# A minibinder against an ABC transporter ATP-binding protein

The binder covers a largely helical surface on the ATP-binding protein of a dipeptide/oligopeptide/nickel ABC transporter, where tyrosines and aliphatic side chains lie between charged patches. The 84-residue starting design meets it with helix 3, a C-terminal tail and parts of helix 1 and the following loop.

Target: MKTNEVLISGKHLTKVFGYGKHKTTAVDDVSFEFHKGEIISIVGESGSGKTTLAKMIMGLLKESSGSISYMGKPRQLKRHADRKKYWKHIQAIFQDPFSSFNQFYKVEKLLLDCIRLQGLKRSKEEQLQKMKEACSFVNLKYEELHNKYPFELSGGQMQRLMIARIFMLHPQLLIADEPTSMVDACSRSTILDMLLKLRDENEMTIIFITHDVGLAYYVSDTLYIMERGKVVESGPAEDVIIHPQHPYTRQLISDVPKVHEAWDLS

Starting design: MKEILKKFEKWEKRIEELEKEGRLTKKQAKALKELVKSLKRAIEASKGASEKTIKRLFRKQKRQYRAVLFQFLYGRSFLSHYFN

Predicted starting complex, target first:
């Protein structure tokens, strides 16, 4: 269960791109409050502002107005040192796993860099043990990755490695942006289960960015429904799904594929 | 453990409310109630396990309950896209 303690909050967040008549408001007066150990889904179609909001939370985009507080304090990311400290706590897994790797390095470097970022002096044997532990968490054998480059792996294997990185870094908050949309079909359920395992075992706070409201309901404590830059509905996942108040929420529910089912034969 | 059992009671109450509203058929409501009873027994059988282990089991059960409830309410499922 989530705690009462707020991990991160936003008040009246707005993000505007461009100027003049080409100005676009991608996020429009959005407020939120996410608690430690909570699974939240931000749900909407392409163009809803969900990814822009995620990047603002990550500290990758500066808000045009509004404020973000982290662990009860105003977030300040002006200095490089402040950003580095913040990113130790907040990590992301993006939709395209291939773009998250440096193609010039072997995949094991991803895991070695995690060890270096922890700032602890470790023997070569300790480093190997930690890498094997992380690979085991995501059902990969370190030996199968040896000397491989990112292009030699499937999308599912690459996403598993990104999850292994999260396991090693142990952040306070993970943002998973459409984490299964660009992986092979046989890996989608496995990737989802591994992300849920991070919360279930480590009480990590997770924000899912998705267009699939059925998936969002399945995994989340709280839903935020976004349309055209605005949160049009939010609340406990049960309330939002069982008693949807906004027409857009009802549309998203209707977009979940129908099942062929004899349940109506009564 | 007491908090989890209260959540099962909330689910049972919600199933009854949804049946009264006509959003679940009698057959669907009965099936969901039997599922909740089965899930509750599994939690009670785990009484000797750690609090962390019981919490993980409940979270998995909650997802199972939600998948069935969503399908009964809307005739829809994301599961075939992700799990088969």
């Amino acid at each position: 269960m989530k705690t009462n303690e707020v991990l991160i909050s936003g008040k009246h967040l707005t993000k505007v791109f461009g100027y003049g008549k080409h100005k676009t408001t991608a996020v429009d007066d959005v407020s939120f409050e996410f608690h430690k150990g909570e699974i939240i889904s931000i749900v909407g179609e392409s163009g809803s502002g969900k990814t822009t909001l995620a990047k603002m939370i990550m500290g990758l985009l500066k808000e045009s107005s509004g404020s973000i507080s982290y662990m009860g304090k105003p977030r300040q990311l002006k200095r490089h040192a402040d950003r580095k400290k913040y990113w130790k706590h907040i990590q992301a897994i993006f939709q395209d796993p291939f773009s998250s790797f440096n193609q010039f390095y072997k995949v094991e470097k991803l895991l070695l860099d995690c060890i270096r970022l922890q700032g602890l002096k470790r023997s070569k044997e300790e480093q190997l043990q930690k890498m094997k532990e992380a690979c085991s968490f995501v059902n990969l054998k370190y030996e199968e990755l040896h000397n491989k480059y990112p292009f030699e792996l499937s999308g599912g294997q690459m996403q598993r490695l990104m999850i292994a990185r999260i396991f090693m870094l142990h952040p306070q908050l993970l943002i998973a942006d459409e984490p299964t949309s660009m992986v092979d079909a046989c890996s989608r359920s496995t990737i989802l289960d591994m992300l849920l395992k991070l919360r279930d075992e480590n009480e990590m706070t997770i924000i899912f960015i998705t267009h699939d409201v059925g998936l969002a309901y399945y995994v989340s404590d709280t839903l935020y429904i976004m349309e055209r830059g605005k949160v049009v509905e939010s609340g406990p996942a049960e309330d939002v799904i069982i008693h949807p108040q906004h027409p857009y929420t009802r549309q998203l529910i209707s977009d979940v594929p129908k099942v062929h089912e004899a349940w109506d034969l009564s | 453990m007491k908090e989890i059992l209260k959540k099962f009671e909330k689910w049972e109450k919600r199933i009854e409310e949804l049946e009264k509203e006509g959003r679940l058929t009698k057959k669907q409501a009965k099936a969901l109630k039997e599922l909740v009873k089965s899930l509750k027994r599994a939690i009670e059988a785990s009484k000797g396990a750690s609090e962390k282990t019981i919490k993980r089991l409940f979270r998995k059960q909650k997802r199972q309950y939600r998948a069935v409830l969503f399908q009964f309410l809307y005739g829809r499922s994301f599961l075939s896209h992700y799990f088969n």

All structures and binding changes here come from computational prediction, not measurement. Replacements are always in the binder. Residues numbered above 84 belong to the target, as do M1 and K2.

## The tail and the surface around G214

Round 1 tests G75->E/R76->W. G75 makes a backbone hydrogen bond with V259, while R76 bonds to the backbone of S254 and V256 and lies along P257 and K258. The variant is predicted to bind far worse than the starting design. E75 keeps the backbone bond, but W76 shifts to G214 and V256 and loses arginine's hydrogen bonds, a possible cost.

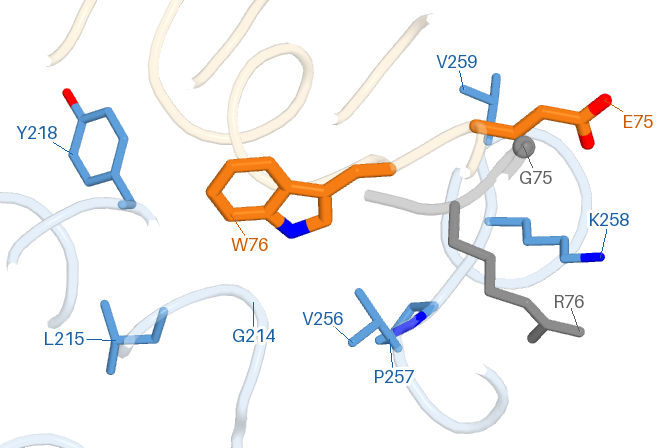
R76->W and G75->E near target V256 to V259, with old side chains gray, new ones orange and target residues blue. Throughout, dashed lines are the polar contacts of just the one model drawn; only those that persist from model to model count as bonds in the text.

Round 2 applies R14->V/F70->I. R14 pairs with D239 and touches I242; F70 nestles among G214, Y217, I241, I253 and V256. Predicted binding weakens. V14 only grazes I242, and I70 retains just Y217. The lost salt bridge and the poorer filling of a hydrophobic patch could both matter.

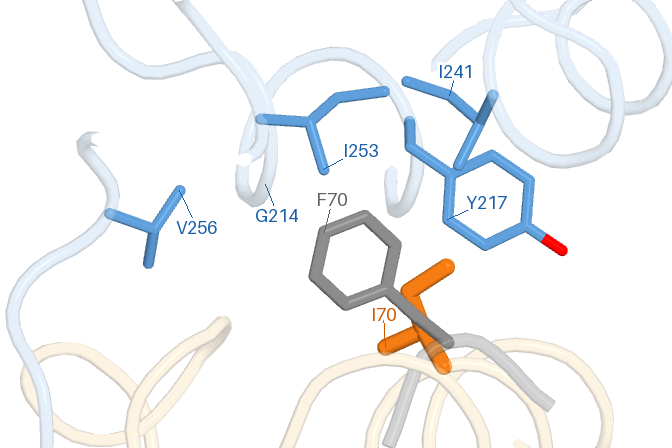
F70->I among target G214, Y217, I241, I253 and V256.

Round 3 makes K55->Y/F78->G. K55 touches M1 and pairs with E203, and F78 rests on G214, L215 and Y218. Modelled binding deteriorates. Both new residues only brush the target, so the loss may reflect the missing charge pair, the missing packing or glycine's flexibility.

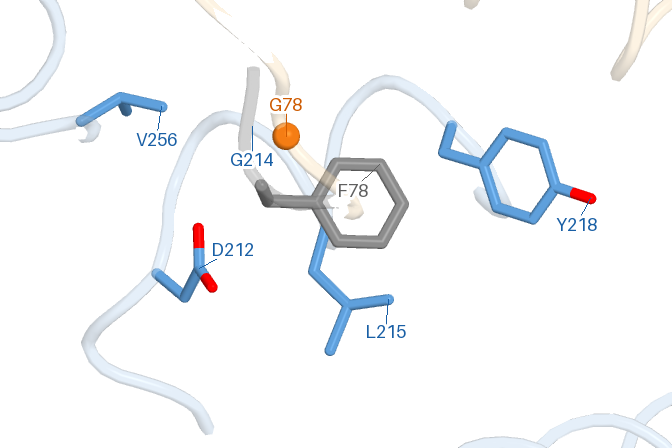
F78->G beside target G214, L215 and Y218.

## Helix 3 and the stretch from L196 to E238

Round 4 tries R59->Q/R66->Y. R59 pairs with D200 and E203, close to the like-charged R199. R66 lies against Y217 and Y218, bonds to the backbone of Y217 and S220, and pairs with E238. Predicted affinity falls steeply. No reliable bound arrangement emerges, so new contacts cannot be read, though neither replacement can form a salt bridge.

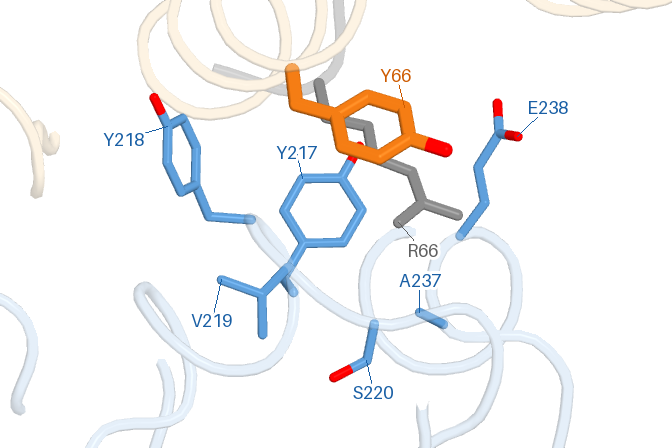
R66->Y near target Y217, S220 and E238.

Round 5 builds A49->L/R56->A, still from the starting design. A49 has no stable target contact, and R56 leans on D200. The variant is the stronger predicted binder and becomes the best design so far. L49 stays off the target and A56 still touches D200, while the tail's H81 and Y82 lose some contacts. The contacts do not explain the gain.

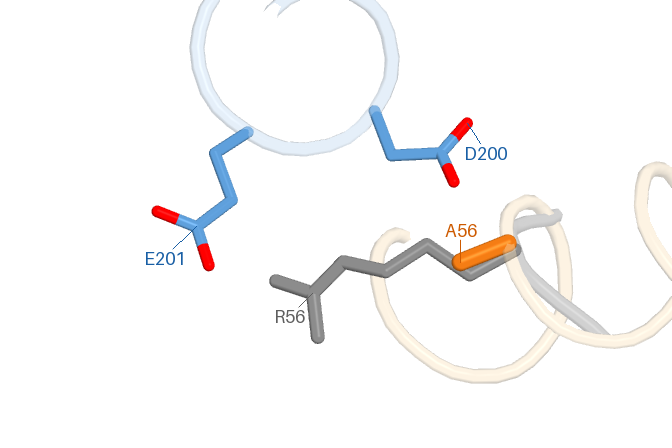
R56->A beside target D200 and E201.

Round 6 introduces R66->H/Y82->F. R66 still links Y217, S220 and E238, and Y82 now rests on R188 and S189. The variant is expected to bind far worse than the best design so far. Again the binder's placement is uncertain. Histidine, shorter and mostly neutral, probably cannot reproduce arginine's bonds, although F82 may contribute.

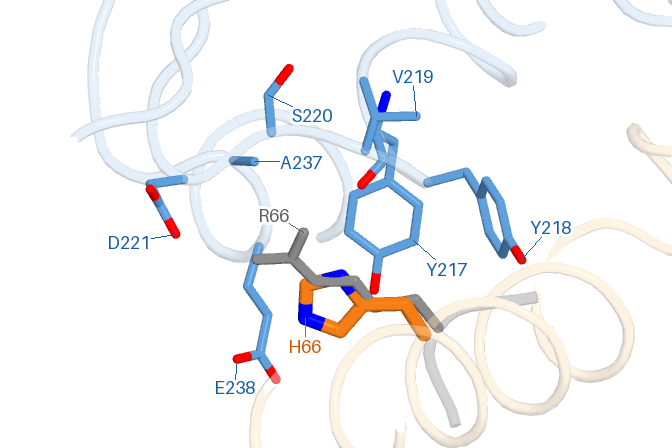
R66->H near target Y217, S220 and E238.

Round 7 applies R66->A/R76->K, changing both arginines that bond to target backbone, at Y217 and S220 and at S254 and V256 respectively. Binding should weaken greatly. K76 preserves those hydrogen bonds and the packing, whereas A66 merely touches Y217. This points to position 66, although no round changes it alone.

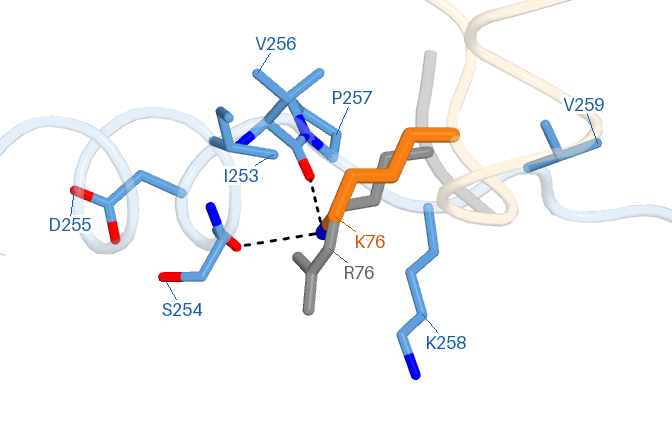
R76->K along target S254 to K258.

Round 8 makes R63->T/Q64->E. R63 stretches over L196 and Y218, while Q64 has no lasting contact. Computed binding deteriorates sharply. T63 reaches only Y218, E64 remains unengaged, and K52, K55 and A56 lose contacts with D200, E201 and E203. A short, branched residue may seat this helix poorly, and the added negative charge may not help.

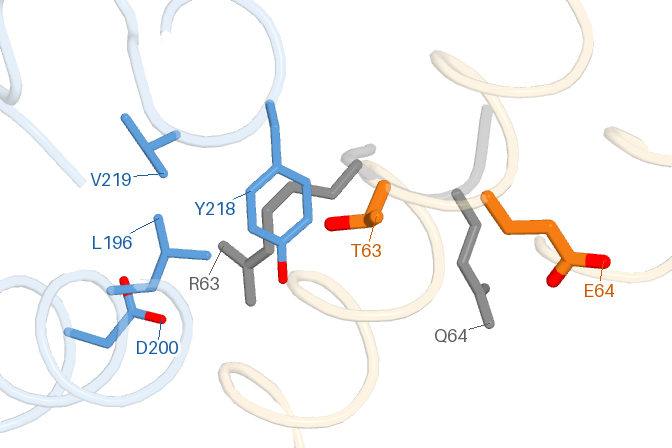
R63->T and Q64->E near target L196, D200 and Y218.

Round 9 combines K52->H/R59->K/L79->M/Y82->N. K52 bonds to the E201 backbone, R59 pairs with D200 and E203, L79 touches Y218, and Y82 covers R188 and S189. Predicted affinity drops far. M79 keeps Y218 and adds S189, but H52 and N82 scarcely reach the target. K59 retains the D200 pairing, while both it and K55 are left without E203. The cost may be spread over several sites.

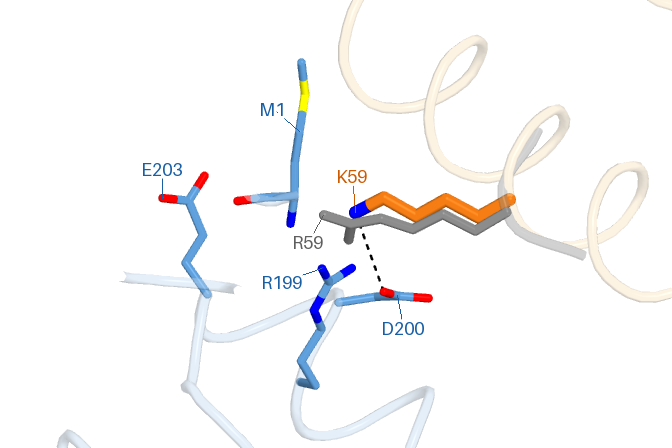
R59->K near target M1, R199, D200 and E203.

Round 10 builds K55->G/L79->V from the best design so far, in which K55 meets M1 and E203 and L79 meets Y218. It is the weaker predicted binder. Neither new residue holds a contact, and R59 also lets go of E203. Shorter residues seem unable to span these gaps, and glycine may loosen the helix.

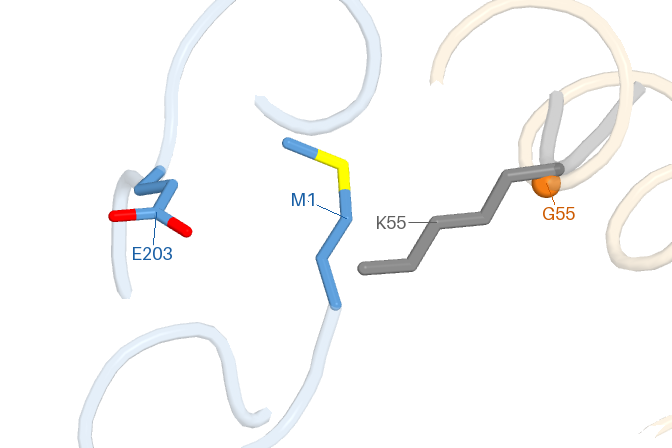
K55->G near target M1 and E203.

## The flanks of the interface and the tail

Round 11 tests E17->R/L39->S/R59->Y/Y82->L. E17 and L39 have no steady target contact; R59 sits among R199, D200 and E203, and Y82 on R188 and S189. The variant is predicted to bind better and becomes the best design so far.

R17 and S39 stay off the target. Y59 lies against M1, R199 and D200 and bonds to the M1 backbone, while R63 takes up a salt bridge with D200, itself nearing R199. L82 keeps the old packing and adds a backbone hydrogen bond to S189. A neutral ring may suit the mixed charges around position 59, but no single replacement can be credited.

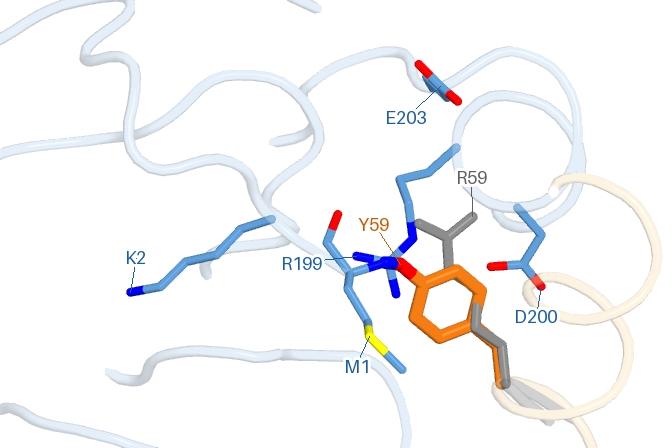
R59->Y among target M1, R199, D200 and E203.

Round 12 applies K7->V/L18->Y in helix 1, where K7 touches M1 and L18 skims I242. Binding is expected to weaken greatly. V7 loses M1. Y18 gains packing with I242 and H243 and a hydrogen bond to H243, yet R14, F70 and F78 each lose contact elsewhere. The larger ring may nudge the binder out of position.

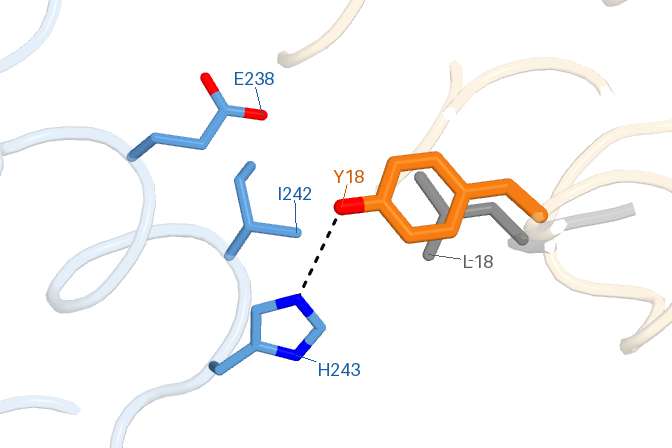
L18->Y beside target E238, I242 and H243.

Round 13 makes R76->W/L79->F. R76 bonds to the S254 and V256 backbone, and L79 rests on Y218. Modelled binding deteriorates. As in round 1, W76 moves to G214 and V256 without those bonds. F79 leaves Y218, and S77 loses its backbone bond to P257. These bulky rings appear to fit the tail poorly.

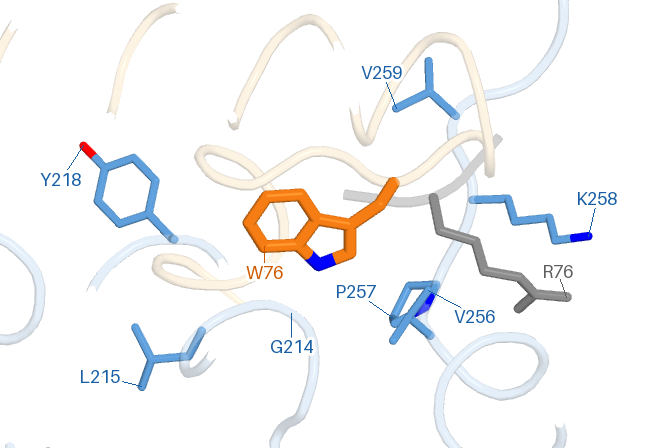
R76->W near target G214 and V256 to K258.

Round 14 tries F78->P/H81->S. F78 covers G214, L215 and Y218, while H81 now only brushes A185 and R188. Predicted affinity climbs, and both replacements are kept. P78 touches G214 and makes a backbone hydrogen bond with L215. S81 bonds to D212 and, through its backbone, to R188. R76 gains a bond to the I253 backbone, though F70 gives up I253 and V256. Unlike glycine in round 3, proline may hold the tail in a shape suited to these bonds, but its effect cannot be separated from serine's.

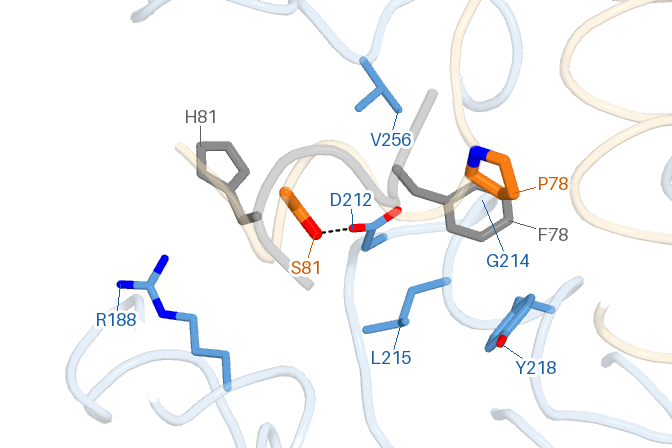
F78->P and H81->S near target R188, D212, G214 and L215.

## What this target wants

The best design overall carries the replacements from rounds 5, 11 and 14. It has a confidently modelled interface and is predicted to bind far better than the start.

Final design: MKEILKKFEKWEKRIERLEKEGRLTKKQAKALKELVKSSKRAIEASKGLSEKTIKALFYKQKRQYRAVLFQFLYGRSPLSSLFN

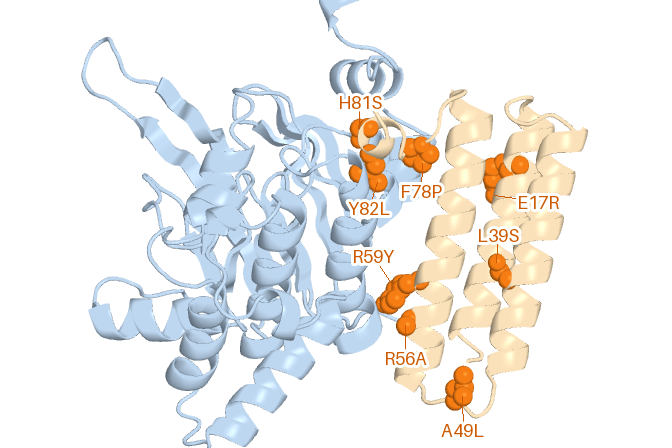
The final complex, with the target pale blue, the binder pale orange and side chains that differ from the start as orange spheres.

Every round changes several residues, so single-position preferences are inferences. In helix 3, the predictions favor arginine at 66 to link E238 with the Y217 and S220 backbone, a long side chain such as arginine at 63 across L196 and Y218, and phenylalanine at 70 against G214, Y217 and I241. Toward the D200 end, they favor lysines at 52 and 55, alanine at 56 and tyrosine at 59. R14, L18, R23 and L69 surround the target's I242, and Y74 bonds to the I241 backbone.

In the tail, they favor a slender hydrogen-bond donor at 76, proline at 78 together with serine at 81, and leucines at 79 and 82 to cover Y218, R188, S189 and L215.

The predictions argue against replacing R66, shortening 63 or 70, and placing glycine at 55 or 78. They also disfavor the variants with bulky rings at 18, 76 or 79, even where a ring makes new contacts of its own.